# A nanobody against TusB, mutation by mutation

Our site featured a tyrosine on a helix, offering a binder both an aromatic ring and a hydroxyl group. Hydrophobic side chains, charged residues and a stretch of β-strand completed the surface. The target was the sulfurtransferase complex subunit TusB from a Candidatus Bathyarchaeota archaeon. Every structure and outcome here came from computation, and none from experiment.

Target sequence: MNILGGVFLTDLLYFVTEKDPACITLASAHKNVDVGICLLQDAVYLGVQRQKDGAFNAAVKSGIPIYAAKRDVNLRGLEKLINSEIKLLDYSEIIDLVIKYNRVINM

Starting nanobody: QVQLVESGGGSVQAGGSLRLSCAASGRTFSILFVAWFRQAPGKERENVAVIPIEDGTTYYAESVKGRFTISRDNAKNTVYLQMNSLKPEDTAVYYCAALADEGEDEEGSILELYWGQGTQVTVSS

The predicted pose of the binder on its target:
């Protein structure tokens, strides 16, 4: 638990490693907590938007920050296909992200 | 719980080399990555190098690329930071950190970032 006088705390970071949209839906279902989603490995395919009504678009509309490992996107040739709302991070930036969150869950 | 112990720090002249070790002990755990950080006096802690356990692809801060090498010995649960061509600006307390399994939640594995106590590296002109 992080208690800082008046400072908004970031609660949960989800690492998603499988290309299963249910993982995005589960991560987005939290109430009263701030959630971030970091797509790793094959899960970066979830960031290739093909439908308006998918789980990814719903998460973006809810204001949930979505990140993806730049290395994983590049290895799969997805640079031009990845949704522009996703922030691409190298590993150093992913570690900095981990430090900002109270808890990290690997799905 | 995971305990991390750094060793190998010390004093060296500029251009010299040191090898730091980060030994992990404690209960059985799943580690996603191990990282080295450093903190110089009056500065914020900064990430220096990362090794993800899954595939071992390393990452380095620009300031140490080509001089530092992170590696691991799976048999000993130990991660190393080989520091070559050391410069006075490399003077800092060096910490290892590991993102490791703490337990389970209904949604997956709960992960925690564990920190070592730090080891001093001093590089003199």
């Amino acid at each position: 638990m992080n208690i800082l006088g008046g400072v908004f705390l970031t609660d949960l970071l989800y690492f998603v490693t499988e290309k299963d949209p249910a993982c995005i839906t589960l991560a987005s279902a939290h109430k009263n907590v701030d959630v971030g989603i970091c797509l790793l490995q094959d899960a970066v395919y979830l960031g290739v938007q093909r439908q308006k009504d998918g789980a990814f678009n719903a998460a973006v509309k809810s204001g949930i920050p979505i990140y993806a490992a730049k290395r994983d996107v590049n290895l799969r040739g997805l640079e031009k296909l990845i949704n522009s709302e996703i922030k691409l991070l190298d590993y150093s930036e992913i570690i900095d992200l981990v430090i900002k969150y109270n808890r990290v869950i690997n799905m | 719980q995971v305990q991390l112990v750094e060793s190998g720090g010390g004093s060296v002249q500029a251009g010299g080399s040191l090898r730091l070790s980060c030994a992990a002990s404690g209960r059985t755990f799943s580690i996603l990555f191990v990282a080295w950080f450093r903190q110089a006096p009056g500065k914020e802690r900064e990430n220096v190098a990362v090794i993800p356990i899954e595939d071992g692809t390393t990452y380095y801060a620009e300031s140490v690329k080509g001089r530092f090498t992170i590696s691991r010995d799976n048999a000993k649960n130990t991660v190393y930071l080989q520091m070559n061509s050391l410069k006075p600006e490399d003077t800092a307390v060096y910490y290892c950190a590991a993102l490791a399994d703490e337990g389970e939640d209904e949604e997956g594995s709960i992960l925690e970032l564990y920190w070592g106590q730090g080891t001093q590296v001093t590089v003199s002109s």

Residues were numbered sequentially along each chain, without an antibody scheme. Every mutation was in the nanobody, and each mutant was compared with the parent sequence, the best design up to that point.

## 1. P52A, I110Q, L111S

With P52A, I110Q and L111S, predicted affinity decreased. In the parent sequence, Pro52 of CDR2 lay against target Tyr91. In CDR3, Ile110 rested on target Arg103, while Leu111 touched target Val104 and Asn106 and made a backbone hydrogen bond to Val104. The mutant could not be placed reliably, perhaps because all three replacements gave up nonpolar surface.

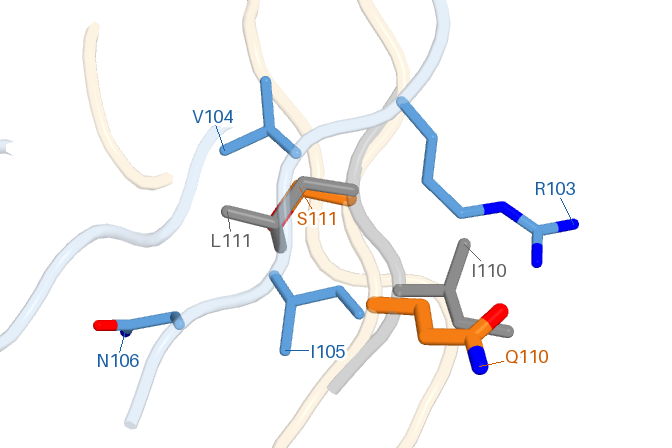
L111S and I110Q near target Arg103, Val104, Ile105 and Asn106, with old side chains gray, new ones orange and target residues blue. In every panel, a dashed line is a polar contact in that particular model; the discussion ignores those that don't recur across predictions.

## 2. P52L, D55L

Two leucines in CDR2, P52L and D55L, made the modelled interface deteriorate. Pro52 had contacted target Tyr91, and Asp55 had grazed target Arg71. No dependable binding geometry emerged. Leucine may have crowded the tyrosine, or been a poorer neighbor for arginine than an acid was.

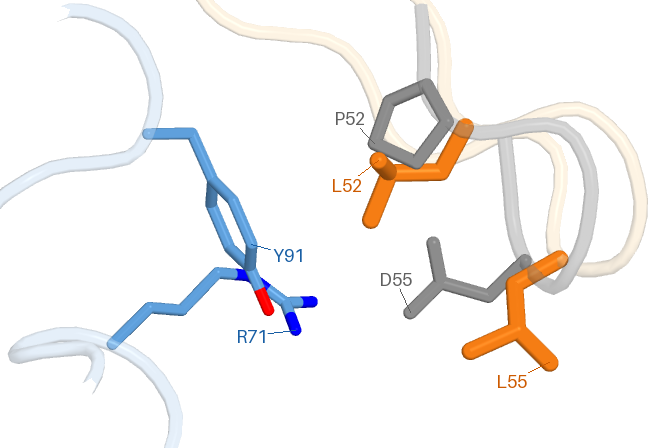
P52L and D55L beside target Arg71 and Tyr91.

## 3. V50S, Y59N

V50S with Y59N decreased predicted affinity. These CDR2 positions had covered target Ile95 with the valine, and target Asp90 and Ser92 with the tyrosine ring. Both replacements were smaller and polar, plausibly leaving the helix less well covered, though the mutant's placement was too uncertain to tell.

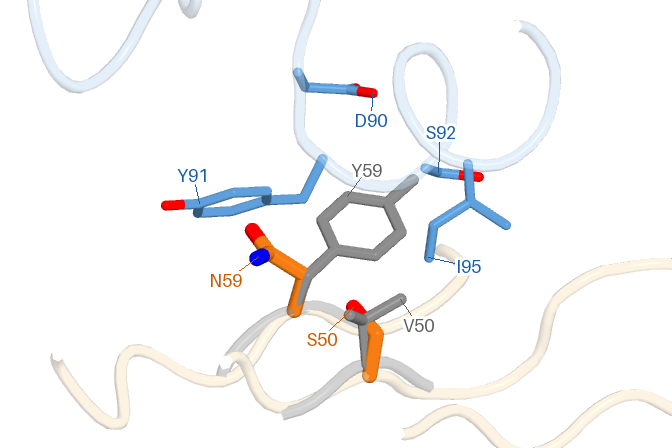
V50S and Y59N laid onto the parent's pose, near target Asp90, Tyr91, Ser92 and Ile95.

## 4. F33Y, L111W

When F33Y was paired with L111W, the modelled interface deteriorated. Phe33 of CDR1 had sat against target Ile95, and Leu111 against the target strand. The model found no convincing arrangement. A hydroxyl is costly to bury without a partner, and tryptophan needs considerable room, so either could have been responsible.

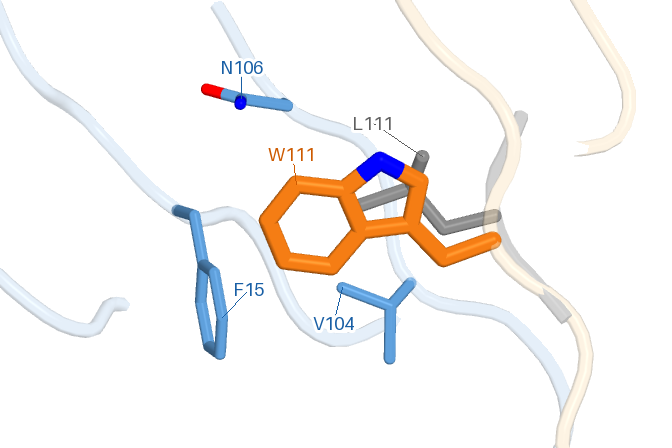
L111W with target Phe15, Val104 and Asn106.

## 5. P52N, D101T, G108Y

Predicted affinity increased with P52N, D101T and G108Y. Asn52 kept proline's contact with target Tyr91 and added a hydrogen bond. In CDR3, Gly108 had only brushed target Ile105 and Asn106, whereas Tyr108 reached target Leu26 and Met107. Position 101 made no lasting contact before or after.

Binder Phe33 also gained packing against Tyr91, and binder Thr57 switched its hydrogen bond from target Arg71 to Tyr91. Binder Asp105 lost its salt bridge to target Arg103, and binder Glu107 its hydrogen bond to target Tyr14. The new contacts apparently outweighed these losses, and all three mutations were carried forward.

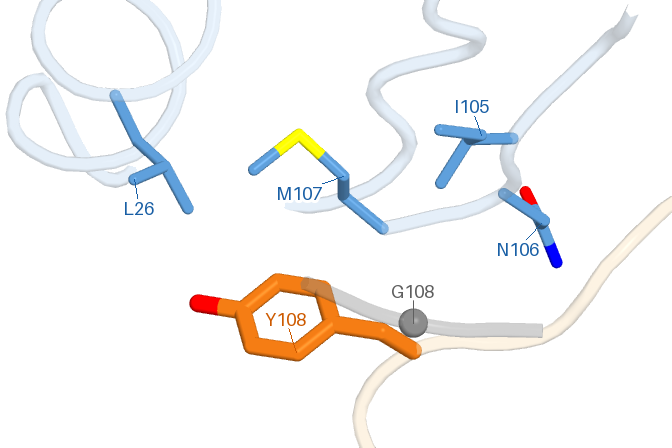
G108Y among target Leu26, Ile105, Asn106 and Met107.

## 6. V50M, Y59E, I110S

V50M, Y59E and I110S brought a large decrease in predicted affinity. Val50 and Tyr59 had both been touching target Tyr91, and Ile110 target Arg103. No trustworthy complex resulted. A longer methionine, an acid near target Asp90 and a shortened side chain at 110 were all possible causes.

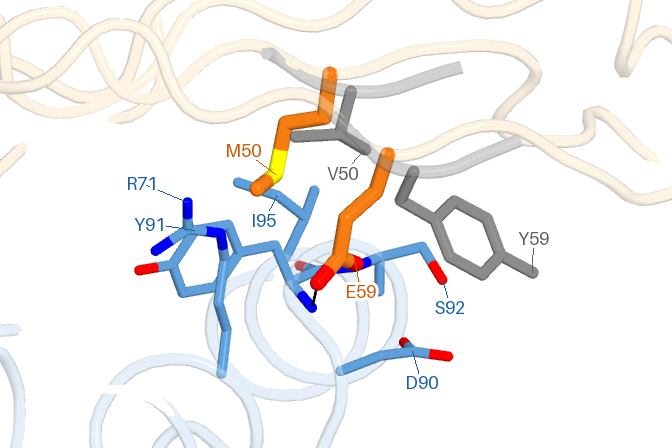
Y59E and V50M near target Arg71, Asp90, Tyr91, Ser92 and Ile95.

## 7. L32K, S109E

L32K and S109E left predicted affinity essentially unchanged. In CDR1, Leu32 had skimmed target Phe15, and Lys32 merely skimmed target Asn106. Glu109 in CDR3 retained serine's backbone hydrogen bond with Asn106 and added another bond to that residue. Meanwhile, binder Thr57 traded its hydrogen bond to target Tyr91 for packing. The changes may have cancelled, and the parent sequence stayed.

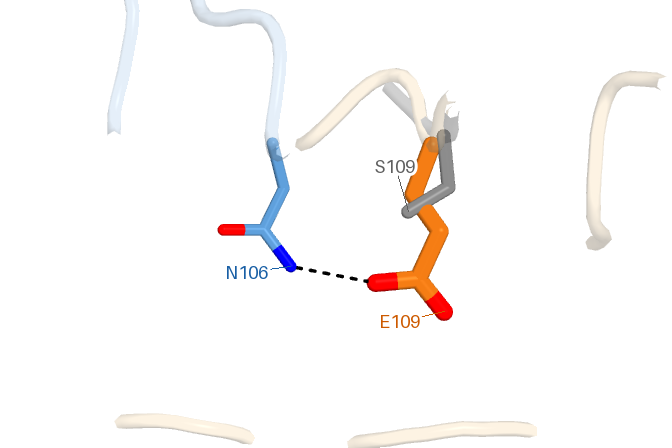
S109E next to target Asn106.

## 8. N52S, L99A, L111R

The modelled interface deteriorated sharply under N52S, L99A and L111R. Asn52 had bonded to target Tyr91, Leu99 of CDR3 had covered target Phe15 and Val98, and Leu111 had also reached Phe15. The mutant's position was unresolved. Serine may have been too short, alanine may have left a gap, and arginine brought charge to a hydrophobic patch.

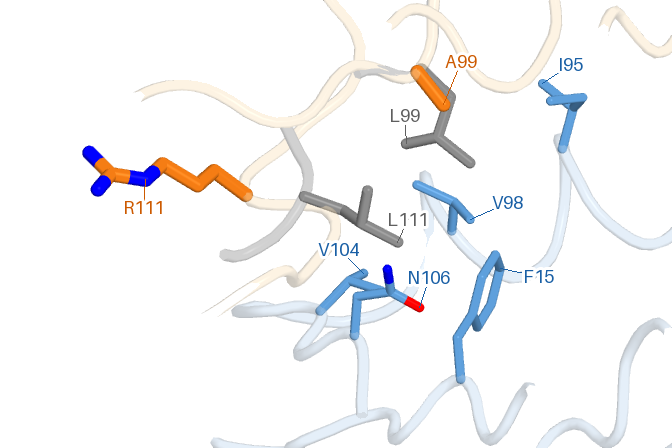
L111R and L99A superimposed on the parent's pose, with target Phe15, Ile95, Val98, Val104 and Asn106.

## 9. T57L, L99Y, I110Q

Combining T57L, L99Y and I110Q decreased predicted affinity greatly. Thr57 in CDR2 had touched target Arg71 and bonded to target Tyr91, a bond leucine's side chain could not make. Tyrosine was possibly too bulky for Leu99's place on target Phe15 and Val98, and glutamine put a polar group where Ile110 had met target Arg103. Without a credible pose, these remained guesses.

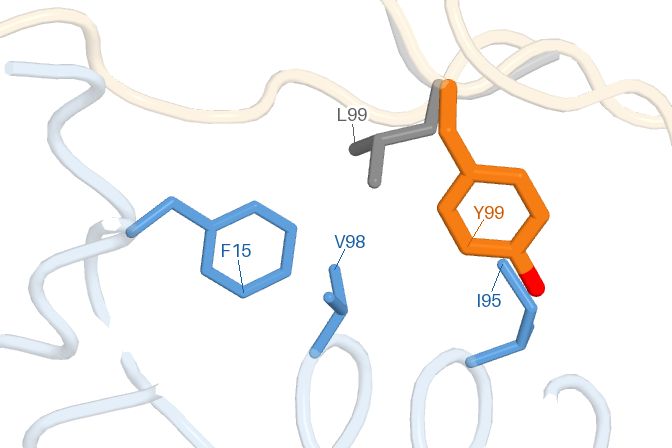
L99Y laid onto the parent's pose, beside target Phe15, Ile95 and Val98.

## 10. L32V, N52T

After L32V and N52T, the modelled interface deteriorated badly, with no well-defined complex. Leu32 had been marginal against target Phe15 and had tolerated lysine. Suspicion therefore fell more on threonine, whose short, branched side chain might not reproduce Asn52's hydrogen bond to target Tyr91.

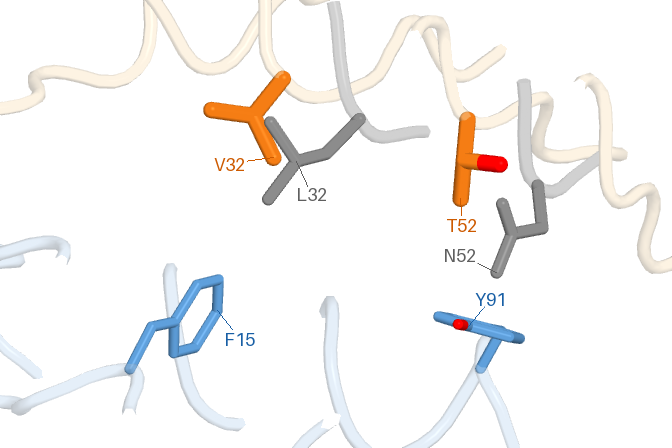
N52T and L32V with target Phe15 and Tyr91.

## 11. F33L, N52P, L99F

F33L, N52P and L99F caused a steep decrease in predicted affinity. Phe33 had spanned target Tyr91 and Ile95, Asn52 had bonded to Tyr91, and Leu99 had met target Phe15 and Val98. The model could not settle on a placement. Restoring proline removed a hydrogen-bonding group, while the other exchanges suggested that hydrophobicity might not suffice without the matching shape.

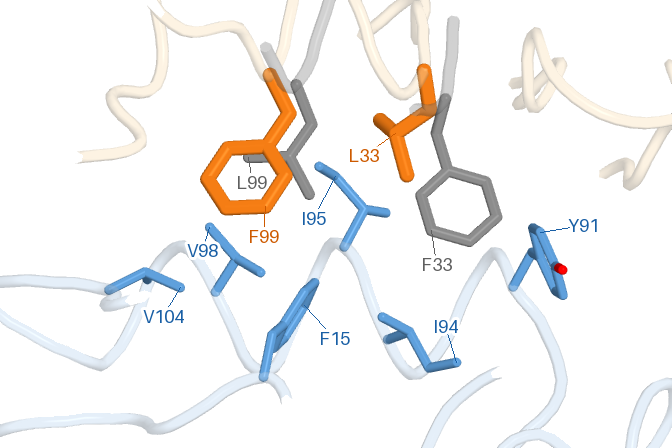
L99F and F33L amid target Phe15, Tyr91, Ile94, Ile95, Val98 and Val104.

## 12. Y59D, I110V, L111H

With Y59D, I110V and L111H, the modelled interface held about level. Asp59 lost tyrosine's packing on target Asp90 and Ser92 and sat near Asp90's like charge, but still touched target Tyr91 and bonded to its backbone. Val110 stayed on target Arg103. His111 lost leucine's packing but kept the backbone bond to target Val104, which binder Leu99 now contacted.

Binder Asn52 and Thr57 both lost their hydrogen bonds to Tyr91. Evidently neither that Asn52 bond, Tyr59 nor Leu111 was indispensable in this combination. The parent sequence was retained.

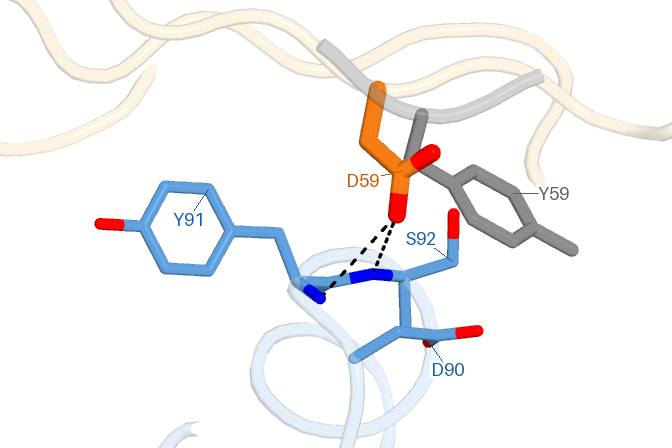
Y59D beside target Asp90, Tyr91 and Ser92.

## 13. T57R, Y108F, I110Y

T57R, Y108F and I110Y made little difference to predicted affinity. Arg57 lacked threonine's bond to target Tyr91 and lay against target Arg71 and Leu75, perhaps offsetting charge repulsion with packing. The ring at 108 moved from target Leu26 and Met107 to target Ile105, and Tyr110 added Ile105 to the existing contact with target Arg103. None was adopted.

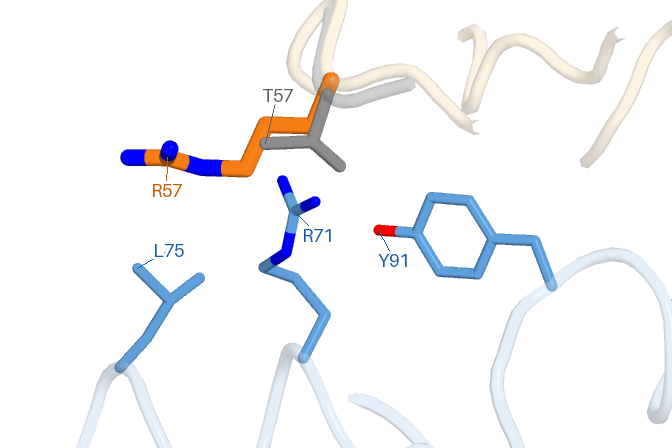
T57R near target Arg71, Leu75 and Tyr91.

## 14. E54D, T57G

E54D and T57G improved the modelled interface greatly. Both shortened CDR2 side chains: Asp54 lost glutamate's hydrogen bond to target Gln41, and Gly57 barely reached target Arg71 and Tyr91, which threonine had engaged. These losses did not explain the gain. Glycine's flexibility may have let the loop settle better, but neither mutation was tested alone. Both entered the parent sequence.

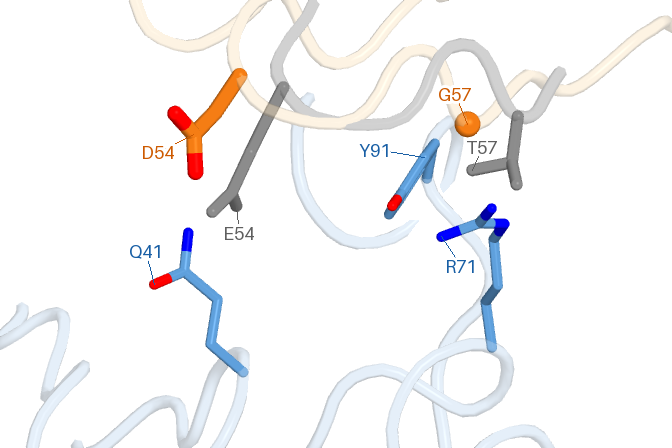
T57G and E54D with target Gln41, Arg71 and Tyr91.

## 15. F33T, D55E, Y108T

Predicted affinity decreased markedly with F33T, D55E and Y108T. Phe33 had covered target Tyr91 and Ile95, and Tyr108 target Ile105 and Met107. Asp55 by now formed a salt bridge with target Arg71, close to the like charge of target Asp72. No reliable pose appeared. Removing two rings probably cost packing, and a longer acid may have upset that charge arrangement.

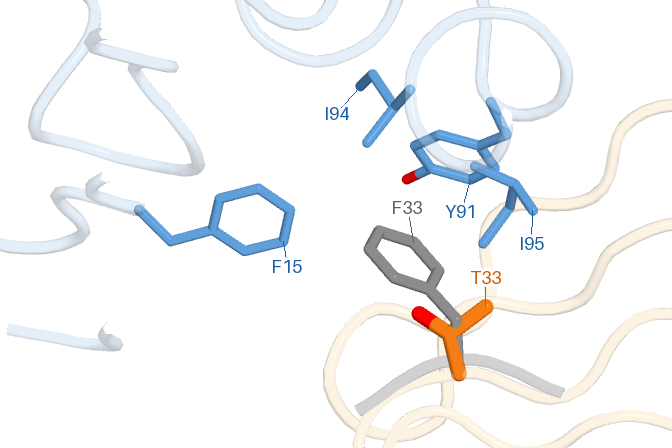
F33T superimposed on the parent's pose, near target Phe15, Tyr91, Ile94 and Ile95.

## 16. L32K, S109E, L113V

L32K, S109E and L113V increased predicted affinity. Lys32 gave up leucine's contact with target Phe15, while Glu109 again supplemented its backbone bond to target Asn106 with another hydrogen bond. In CDR3, Leu113 had rested on target Ile99, whereas Val113 only grazed target Val98 and Ile99. Framework Asn47 gained packing against target Ser92.

The first two mutations had been neutral as a pair, but in a different parent sequence, so L113V could not take sole credit. All three were kept.

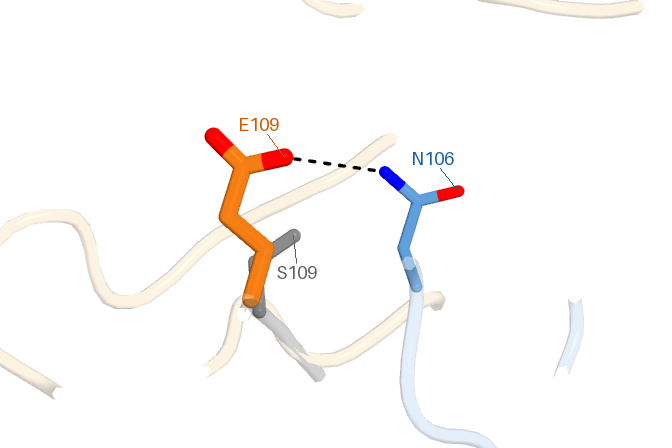
S109E alongside target Asn106.

## What this target wants from a binder

That mutant was the best overall, with a confidently modelled interface and predicted affinity far above the start. It carried L32K, P52N, E54D, T57G, D101T, G108Y, S109E and L113V.

Final nanobody: QVQLVESGGGSVQAGGSLRLSCAASGRTFSIKFVAWFRQAPGKERENVAVINIDDGGTYYAESVKGRFTISRDNAKNTVYLQMNSLKPEDTAVYYCAALATEGEDEEYEILEVYWGQGTQVTVSS

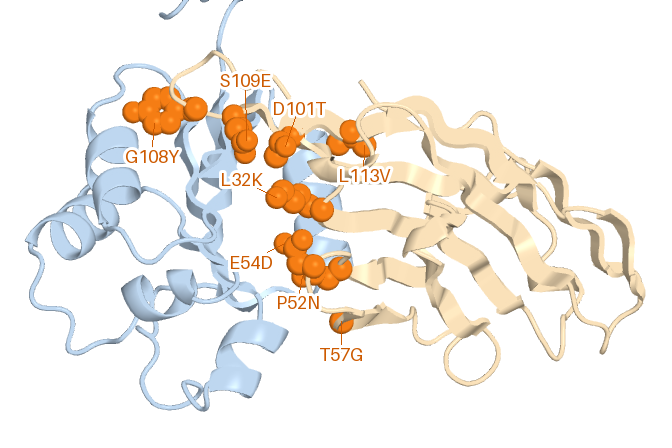
The whole final complex, with the target pale blue, the binder pale orange and side chains that differ from the start as orange spheres.

The predictions favored surrounding target Tyr91 with binder Phe33, Val50 and Tyr59, plus a hydrogen-bonding asparagine at 52. Binder Phe33, Phe37, Val50, Leu99 and Leu111 supplied hydrophobic cover for the patch formed by target Phe15, Leu40, Ile95, Val98 and Val104. Nearby, binder Asp55 paired with target Arg71, binder Asn47 bonded to target Ser92, and the shorter Asp54 and Gly57 were favored together.

Along the target strand, the models favored backbone hydrogen bonds from binder positions 109 and 111 to Asn106 and Val104, with an aromatic ring at 108 against Ile105. Binder positions 32, 59, 110 and 111 accepted some substitutions, although small or polar residues at 110 appeared only in poorer mutants.

The predictions argued against replacing binder Phe33, Val50, Asp55 or Leu99, or exchanging Asn52 once it was present. Every such mutant fared worse, but each carried other mutations too, so these were warnings drawn from combinations.